Designing a minibinder against a Gloeophyllaceae acyl-CoA N-acyltransferase

The surface this binder covers on its target, an acyl-CoA N-acyltransferase from Gloeophyllaceae, includes a helical face, several strands and the neighboring loops. All structures and binding outcomes here are computed rather than measured.

Target sequence: MPNTSKATRYVAIETRRLILRTPTLSDAPAYAALFSNPLNYEHEPHKPSNPSVEHYERVLSSFIEGTHKRKSAVLTICLKDGEEIIGTGGFNSIFTRKPGNVRIGDAGFMIDSAHWRKGYAKEAVAAMLDWAFIPSSLARRGQPAIDVVVFESLAANDRIKGLLSGCFGFQATLRDGGFGAEQVWEITRADWLKRSTMMGLPDGDIPFPASLRPDPQAAGT

Starting binder, 92 residues: LRVELEDPLSPRVYPFIVFLDGTPKRFRLFLKIISIKGNLVHAKVYAPDGFVIGNVEKEWPPDVSLEELLKEMIEELYEEQRERFFAYFEEE

Predicted starting complex, target first:
Amino acid sequence: MPNTSKATRYVAIETRRLILRTPTLSDAPAYAALFSNPLNYEHEPHKPSNPSVEHYERVLSSFIEGTHKRKSAVLTICLKDGEEIIGTGGFNSIFTRKPGNVRIGDAGFMIDSAHWRKGYAKEAVAAMLDWAFIPSSLARRGQPAIDVVVFESLAANDRIKGLLSGCFGFQATLRDGGFGAEQVWEITRADWLKRSTMMGLPDGDIPFPASLRPDPQAAGT
Amino acid sequence: LRVELEDPLSPRVYPFIVFLDGTPKRFRLFLKIISIKGNLVHAKVYAPDGFVIGNVEKEWPPDVSLEELLKEMIEELYEEQRERFFAYFEEE
């Protein structure tokens, strides 16, 4: 029996102010609201076509299954106090590149515009990176043991550039990406270790070790 | 699964309509070629709502057209990510 491949089917990451967790179907109204707010997808190549609660129930069901099968880890971002959902983030796709068996996390995040400029994106991204980069030999709590995290956006997205290049100091590559000019960050475990050490993360922004929480749906039965 | 190419948006971005066999259900997705290293092609596939459905790598044999390769990549991704595709087939 593989000793690590069946360790977890639910992700919960705690920070000073946030919980990043595997979605539940009851999150669907919040996702419909997030994707109905045009400020939240201002820099996406296309507008969401169907932001209904029923649509997001199906989408969230697929995110739950993807986390269970370790093919993705798309998480709901909540304020720790009061359970308000403020966004979504994590790894839309986790895959192995050949040759060399390099594990890639295709990352993204969205914080609702009502919660911008409060440091939540920085806190969430730091937590995502810390969770992703726990080495496979130590990944006992559902961590994906990603070797390289990739963020990709349209080059016009100055908010993500200010965060990833400005705050974190990661280097972007610019390219013509088909949806327009794009910026791409490829972040290694070594890059993150160096940057998190140099940053001297302030209290409250220091990532906590990933924790596993009981599935909230199962806990009530 | 039946897959039909639409007009490319760029040399890297290819819209497709995918159809679920035995039903009238369909949706549009976007395949983006990320890299070609030798004959190893890496593509990323986006759903209509902007979420990434997945990534797929595939060898490109010399006797296979680009269109045929990209369709095969979508079919391979479908076998891997059926639940993601089904989330979008339920929209009509």

Each round makes substitutions in the binder and compares the result with the running best, initially the starting design.

Round one changes isoleucine 34 to tyrosine and lysine 44 to tyrosine, on adjacent strands. Ile34 grazes the target's Glu152 and Arg175, while Lys44 forms salt bridges with its Asp106 and Glu152. The pair is predicted to impair binding severely and is dropped. No reliable placement emerges for the variant. Losing a positive charge beside acidic residues is a plausible cause, though added bulk at either position could contribute.

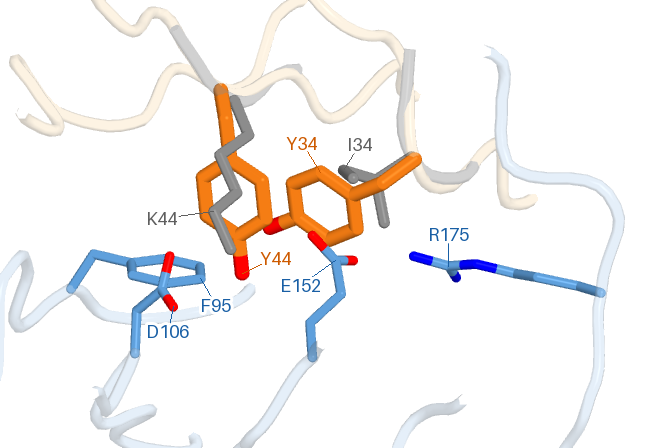
Tyr34 and Tyr44 laid onto the earlier pose near target Asp106, Glu152 and Arg175, with old side chains gray, new ones orange and target residues blue. Only one of the repeated predictions is pictured each time, with dashes for its possible hydrogen bonds; the discussion ignores those that don't recur across predictions.

Round two changes alanine 87 to proline in the second helix. Ala87 rests against the target's Arg58 and Val59, with a backbone hydrogen bond to Arg58. This is predicted to improve binding and becomes the running best. Pro87 keeps those contacts and also reaches target Ser62, while binder Phe51 picks up target Tyr56. The compact ring probably fills the space against the target helix better than a methyl group.

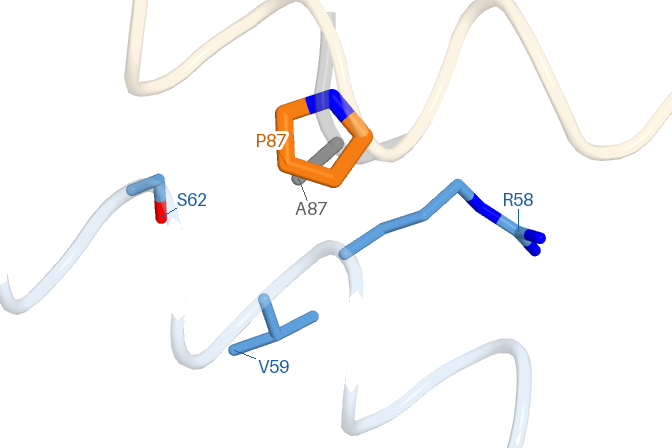
Alanine 87 to proline, beside target Arg58, Val59 and Ser62.

Round three changes glutamate 91 to serine near the C terminus. Glu91 hydrogen bonds to the target's His55 and pairs with its Arg58. Predicted binding is essentially unchanged, so Glu91 stays. Serine keeps the hydrogen bond but gives up the salt bridge, suggesting that this charge pair adds little.

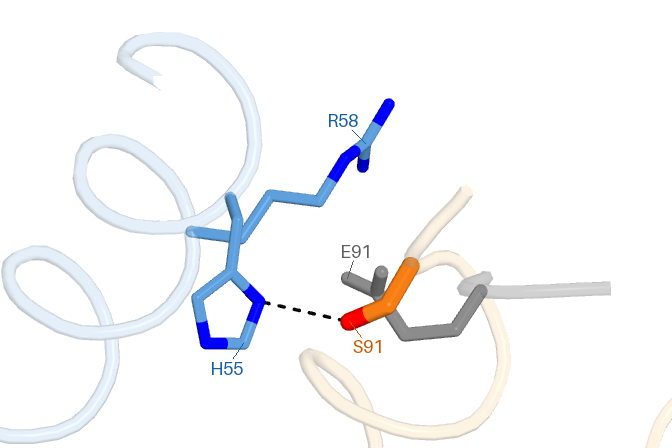
Glutamate 91 to serine, with target His55 and Arg58.

Round four changes lysine 32 to arginine and glycine 54 to serine, both in strands. Lys32 bridges to the target's Glu152 and Glu182 and lies against its Phe179, close to the like-charged Arg175. Gly54 only brushes target Ser93. Together they are predicted to impair binding, and neither is kept. Arg32 retains lysine's partners and adds a hydrogen bond to the backbone of target Gly177, while Ser54 remains marginal. These contacts do not explain the decline.

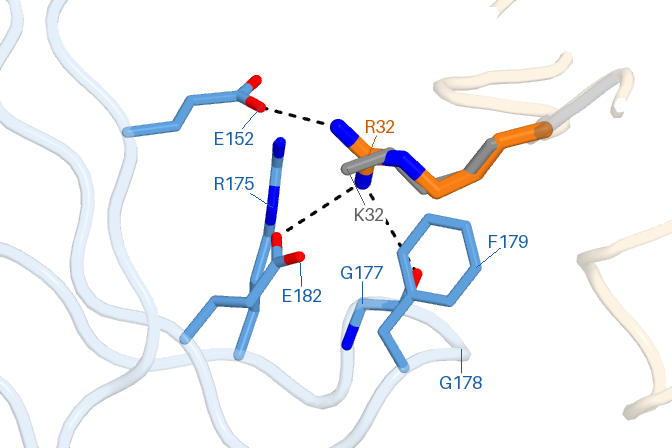
Lysine 32 to arginine, among target Glu152, Arg175, Gly177, Phe179 and Glu182.

Round five changes proline 15 to isoleucine in the second strand, where Pro15 has no lasting contact with the target. The substitution is predicted to improve binding and is carried forward. Ile15 makes no lasting contact either, so any benefit is presumably indirect. Isoleucine suits strands and restores the backbone NH that proline lacks, which may steady the sheet.

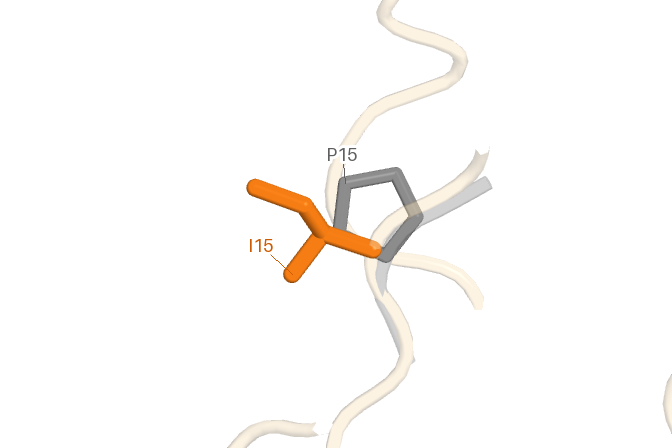
Proline 15 to isoleucine, with no target residue near enough to draw.

Round six changes aspartate 49 to proline in the loop between the fourth and fifth strands. Asp49 sits against the target's His55 and hydrogen bonds to it. On its own, this is predicted to impair binding sharply, and it is discarded. The complex no longer settles into a trustworthy arrangement. Proline cannot supply that side-chain hydrogen bond and may also distort the turn.

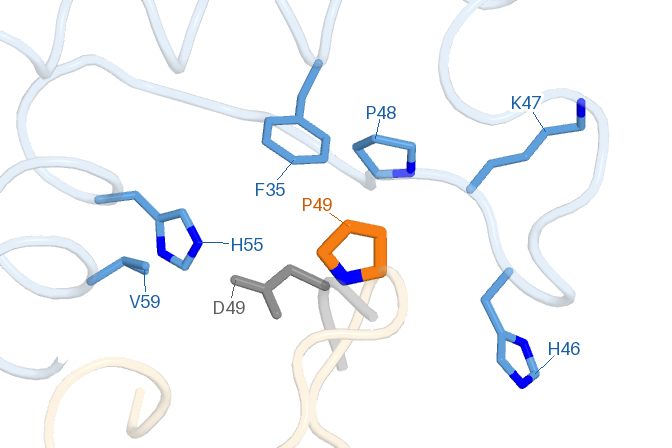
Aspartate 49 to proline, near target His46, Pro48 and His55.

Round seven combines arginine 12 to leucine with aspartate 49 to proline. Arg12, in a loop, skims the target's Asp176 and Gly178, and Asp49 again starts against target His55. The combination is predicted to impair binding, though less than Pro49 alone, and the running best stands. Leu12 meets target Gly177, and Pro49 touches target Pro48 instead of His55. Binder Tyr46, Phe51 and Arg84 lose contact with target His46, Val59 and Phe63, respectively. Leucine may offset some damage, but the altered turn still seems to loosen the fit.

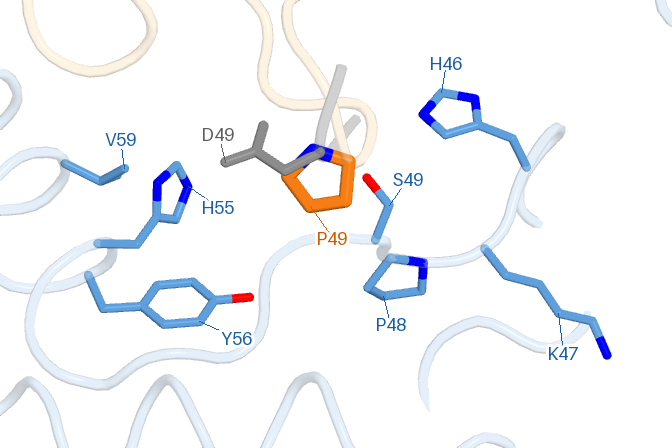
Aspartate 49 to proline in the double variant, near target Pro48, His55 and Val59.

Round eight changes glutamate 80 to proline in the first helix and tyrosine 88 to isoleucine in the second. Glu80 lightly touches the target's Lys69 and Lys71, while Tyr88 covers its His55 and Val59. The result is predicted to impair binding heavily, so both are set aside. Ile88 touches target Arg58 and Val59 but leaves His55, and Pro80 only grazes target Lys69. The missing aromatic ring or a helix strained by proline could be responsible.

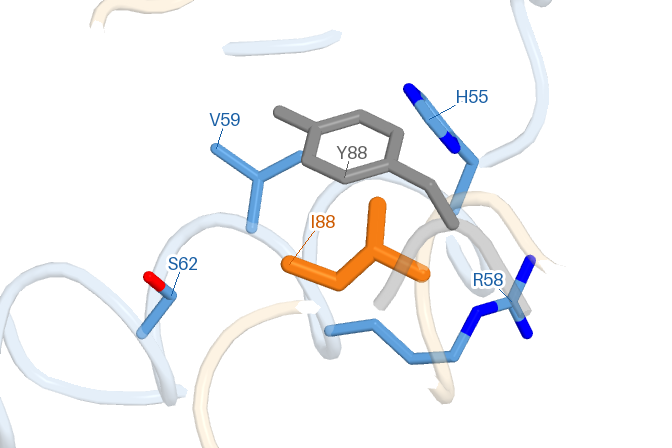
Tyrosine 88 to isoleucine, facing target His55, Arg58, Val59 and Ser62.

Round nine changes glutamate 83 to arginine in the second helix. Glu83 lies along the target's Glu65 and forms a salt bridge with its Lys69. Reversing the charge is predicted to impair binding greatly, and glutamate is retained. Arg83 still touches target Glu65 but forms no salt bridge with it, and the link to Lys69 disappears. Binder Pro87 also loses its hydrogen bond to target Arg58. The lysine appears to be the partner that counts here.

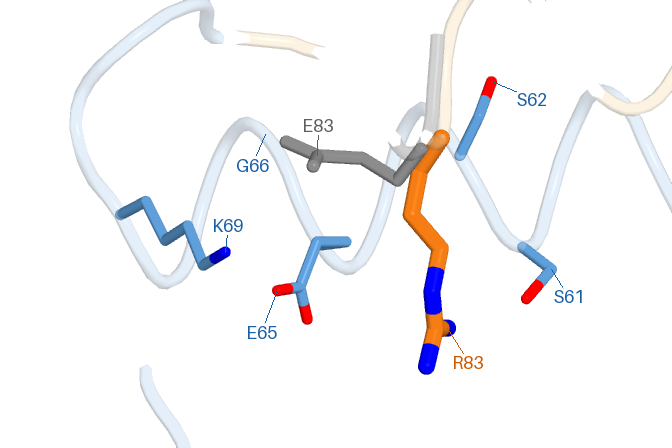
Glutamate 83 to arginine, near target Ser62, Glu65 and Lys69.

Round ten changes asparagine 55 to glutamate in the fifth strand. Asn55 hydrogen bonds to the target's Ser93 and Asp106 and leans on its Phe95. This is predicted to impair binding by a wide margin and is not adopted. Glu55 keeps Ser93 and Phe95 but loses the bond to Asp106. An amide can donate a hydrogen bond to that aspartate, whereas a carboxylate probably repels it.

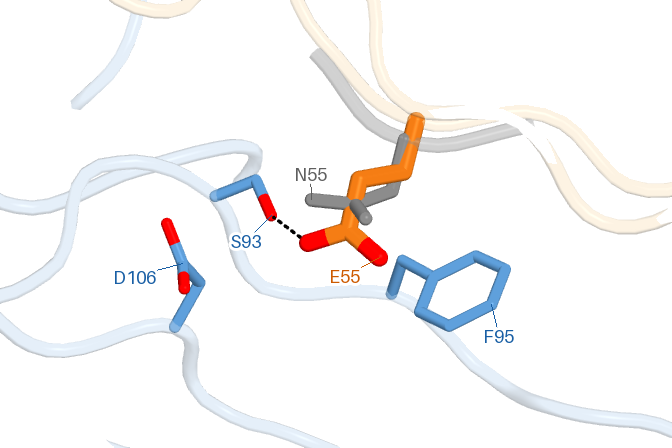
Asparagine 55 to glutamate, with target Ser93, Phe95 and Asp106.

Round eleven changes lysine 44 to glutamate and phenylalanine 51 to tyrosine. Lys44 pairs with the target's Asp106 and Glu152, and Phe51, on the fifth strand, nestles among its Phe35, Tyr56, Val59 and Phe63. These substitutions are predicted to impair binding drastically and are abandoned. The binder docks differently, with neither new residue holding a steady contact. An acid facing acids and a hydroxyl entering a hydrophobic patch are both plausible causes.

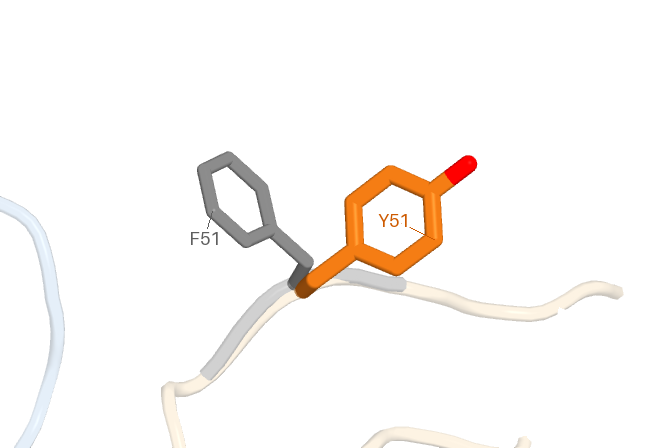
Phenylalanine 51 to tyrosine, with the old binder laid onto the new pose and no target residue close enough to draw.

Round twelve pairs lysine 32 to arginine with glutamate 57 to glutamine. Lys32 bridges to the target's Glu152 and Glu182, while Glu57, on the fifth strand, touches its Arg97 and hydrogen bonds to the backbone of its Lys98. The variant is predicted to impair binding substantially, leaving the running best in place. Arg32 keeps the salt bridges, and Gln57 adds a bond to the backbone of target Thr96. Elsewhere, binder Ile34, Asp49 and Phe51 lose some packing. Arg32 has now appeared in two weaker predicted designs, but never alone, so it is only a suspect.

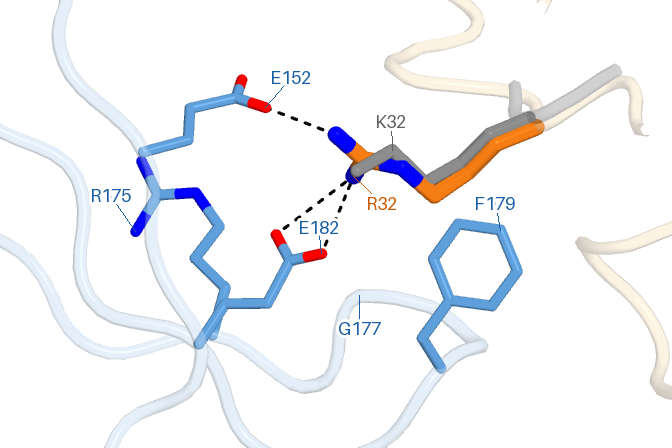
Lysine 32 to arginine in this variant, near target Glu152, Arg175, Phe179 and Glu182.

Round thirteen changes glycine 50 to serine at the start of the fifth strand, where Gly50 just reaches the target's His46. It is predicted to impair binding markedly, so glycine remains. Ser50 hydrogen bonds to that histidine, while binder Tyr46 loses contact with it. Despite the added bonds, serine may displace useful packing or strain a backbone shape that suits glycine.

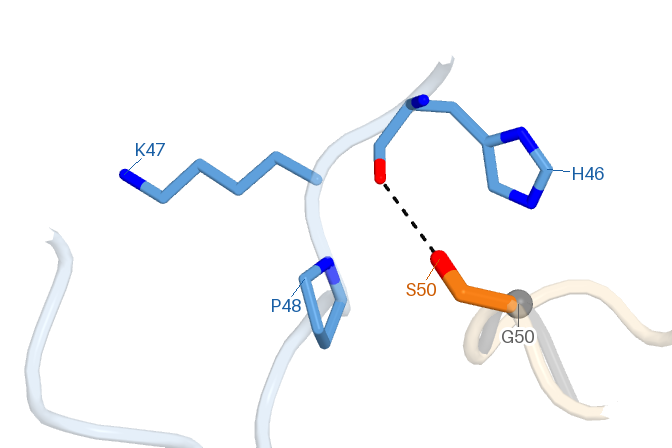
Glycine 50 to serine, beside target His46, Lys47 and Pro48.

Round fourteen changes arginine 12 to lysine and phenylalanine 30 to leucine. Arg12 has only glancing contact with the target's Asp176 and Gly178, and Phe30, on the third strand, rests on its His46 and Phe179. The two are predicted to improve binding, and both join the running best. Lys12 hydrogen bonds to the backbone of target Asp176, while Leu30 stays against target Phe179. A firmer hold on that loop may help, though neither substitution can be credited separately.

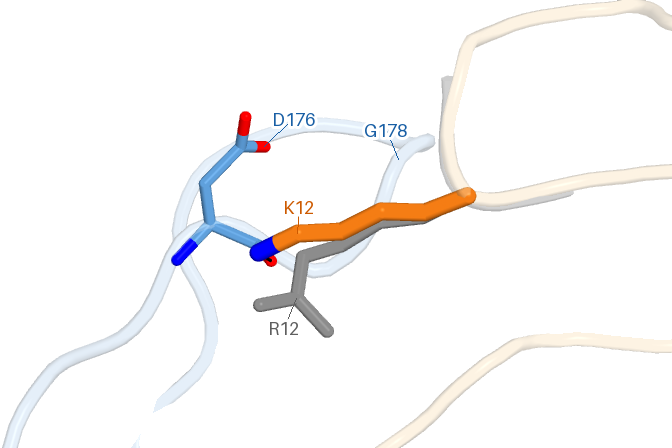
Arginine 12 to lysine, near target Asp176 and Gly178.

Round fifteen changes valine 13 to alanine in the second strand. Val13 sits against the target's Gly178 and Phe179. The smaller residue is predicted to impair binding, and valine is kept. Ala13 reaches only Gly178. Binder Leu9 now touches Phe179, but apparently does not make up for valine's hydrophobic contact.

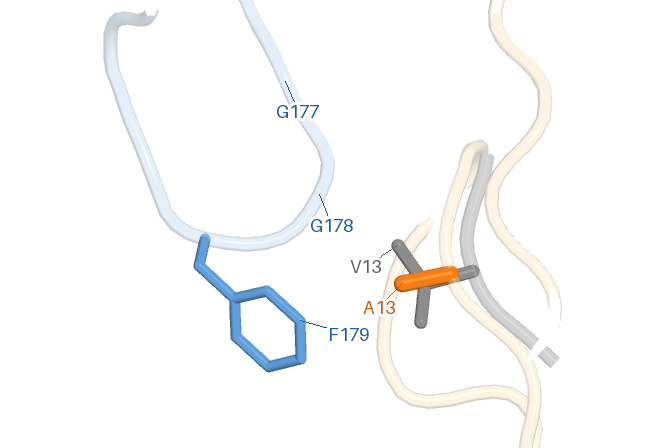
Valine 13 to alanine, facing target Gly177, Gly178 and Phe179.

Round sixteen changes leucine 40 to tyrosine and glutamate 57 to valine, on neighboring strands. Leu40 touches the target's Lys98, while Glu57 contacts its Arg97 and the Lys98 backbone. This pair is predicted to improve binding and is adopted. Tyr40 spans target Lys98 and Pro99, and Val57 trades the old hydrogen bond for packing against target Phe95 and Lys98. Broader nonpolar contact is the likely benefit, although each residue's share is unknown.

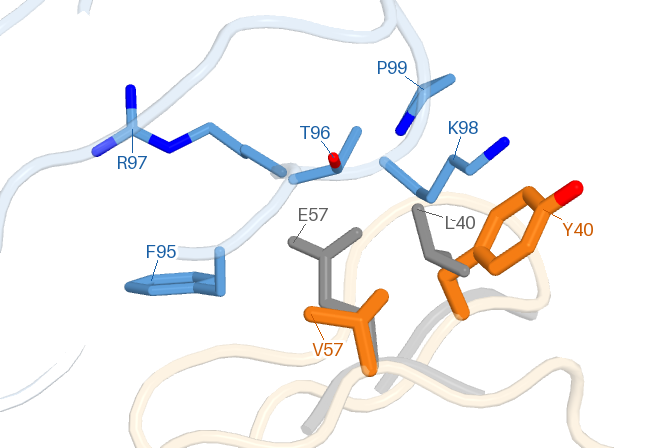
Leucine 40 to tyrosine and glutamate 57 to valine, along target Phe95 through Pro99.

That design is the overall best, carrying Lys12, Ile15, Leu30, Tyr40, Val57 and Pro87. Its interface is confidently modelled, and it is predicted to bind far better than the start.

Final binder: LRVELEDPLSPKVYIFIVFLDGTPKRFRLLLKIISIKGNYVHAKVYAPDGFVIGNVVKEWPPDVSLEELLKEMIEELYEEQRERFFPYFEEE

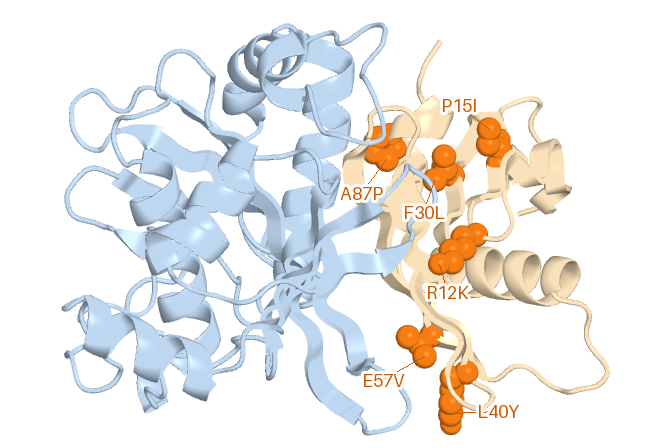
The final complex, with the target pale blue, the binder pale orange and side chains that differ from the start as orange spheres.

On the target's acidic patch, the predictions favor binder Lys44 between Asp106 and Glu152, Lys32 between Glu152 and Glu182, and a neutral hydrogen-bond donor, Asn55, beside Asp106. Along the target's helical face, they favor binder Phe51 in the hydrophobic patch, Pro87 and Tyr88 over Val59, Asp49 at His55 and acidic Glu83 by Lys69. At the edges, they favor nonpolar packing, with binder Val13 and Leu30 at target Phe179 and binder Tyr40 and Val57 around target Lys98, along with binder Lys12 at the target's Asp176 backbone. Support for positions 12, 30, 32, 40, 44, 51, 57 and 88 rests on paired substitutions and is less certain.

Within the binder, the predictions also favor strand-friendly Ile15 and tolerate serine at 91. They argue against an acid at 55, arginine at 83, a smaller side chain at 13, and disturbing the Asp49–Gly50 turn, even when doing so adds hydrogen bonds.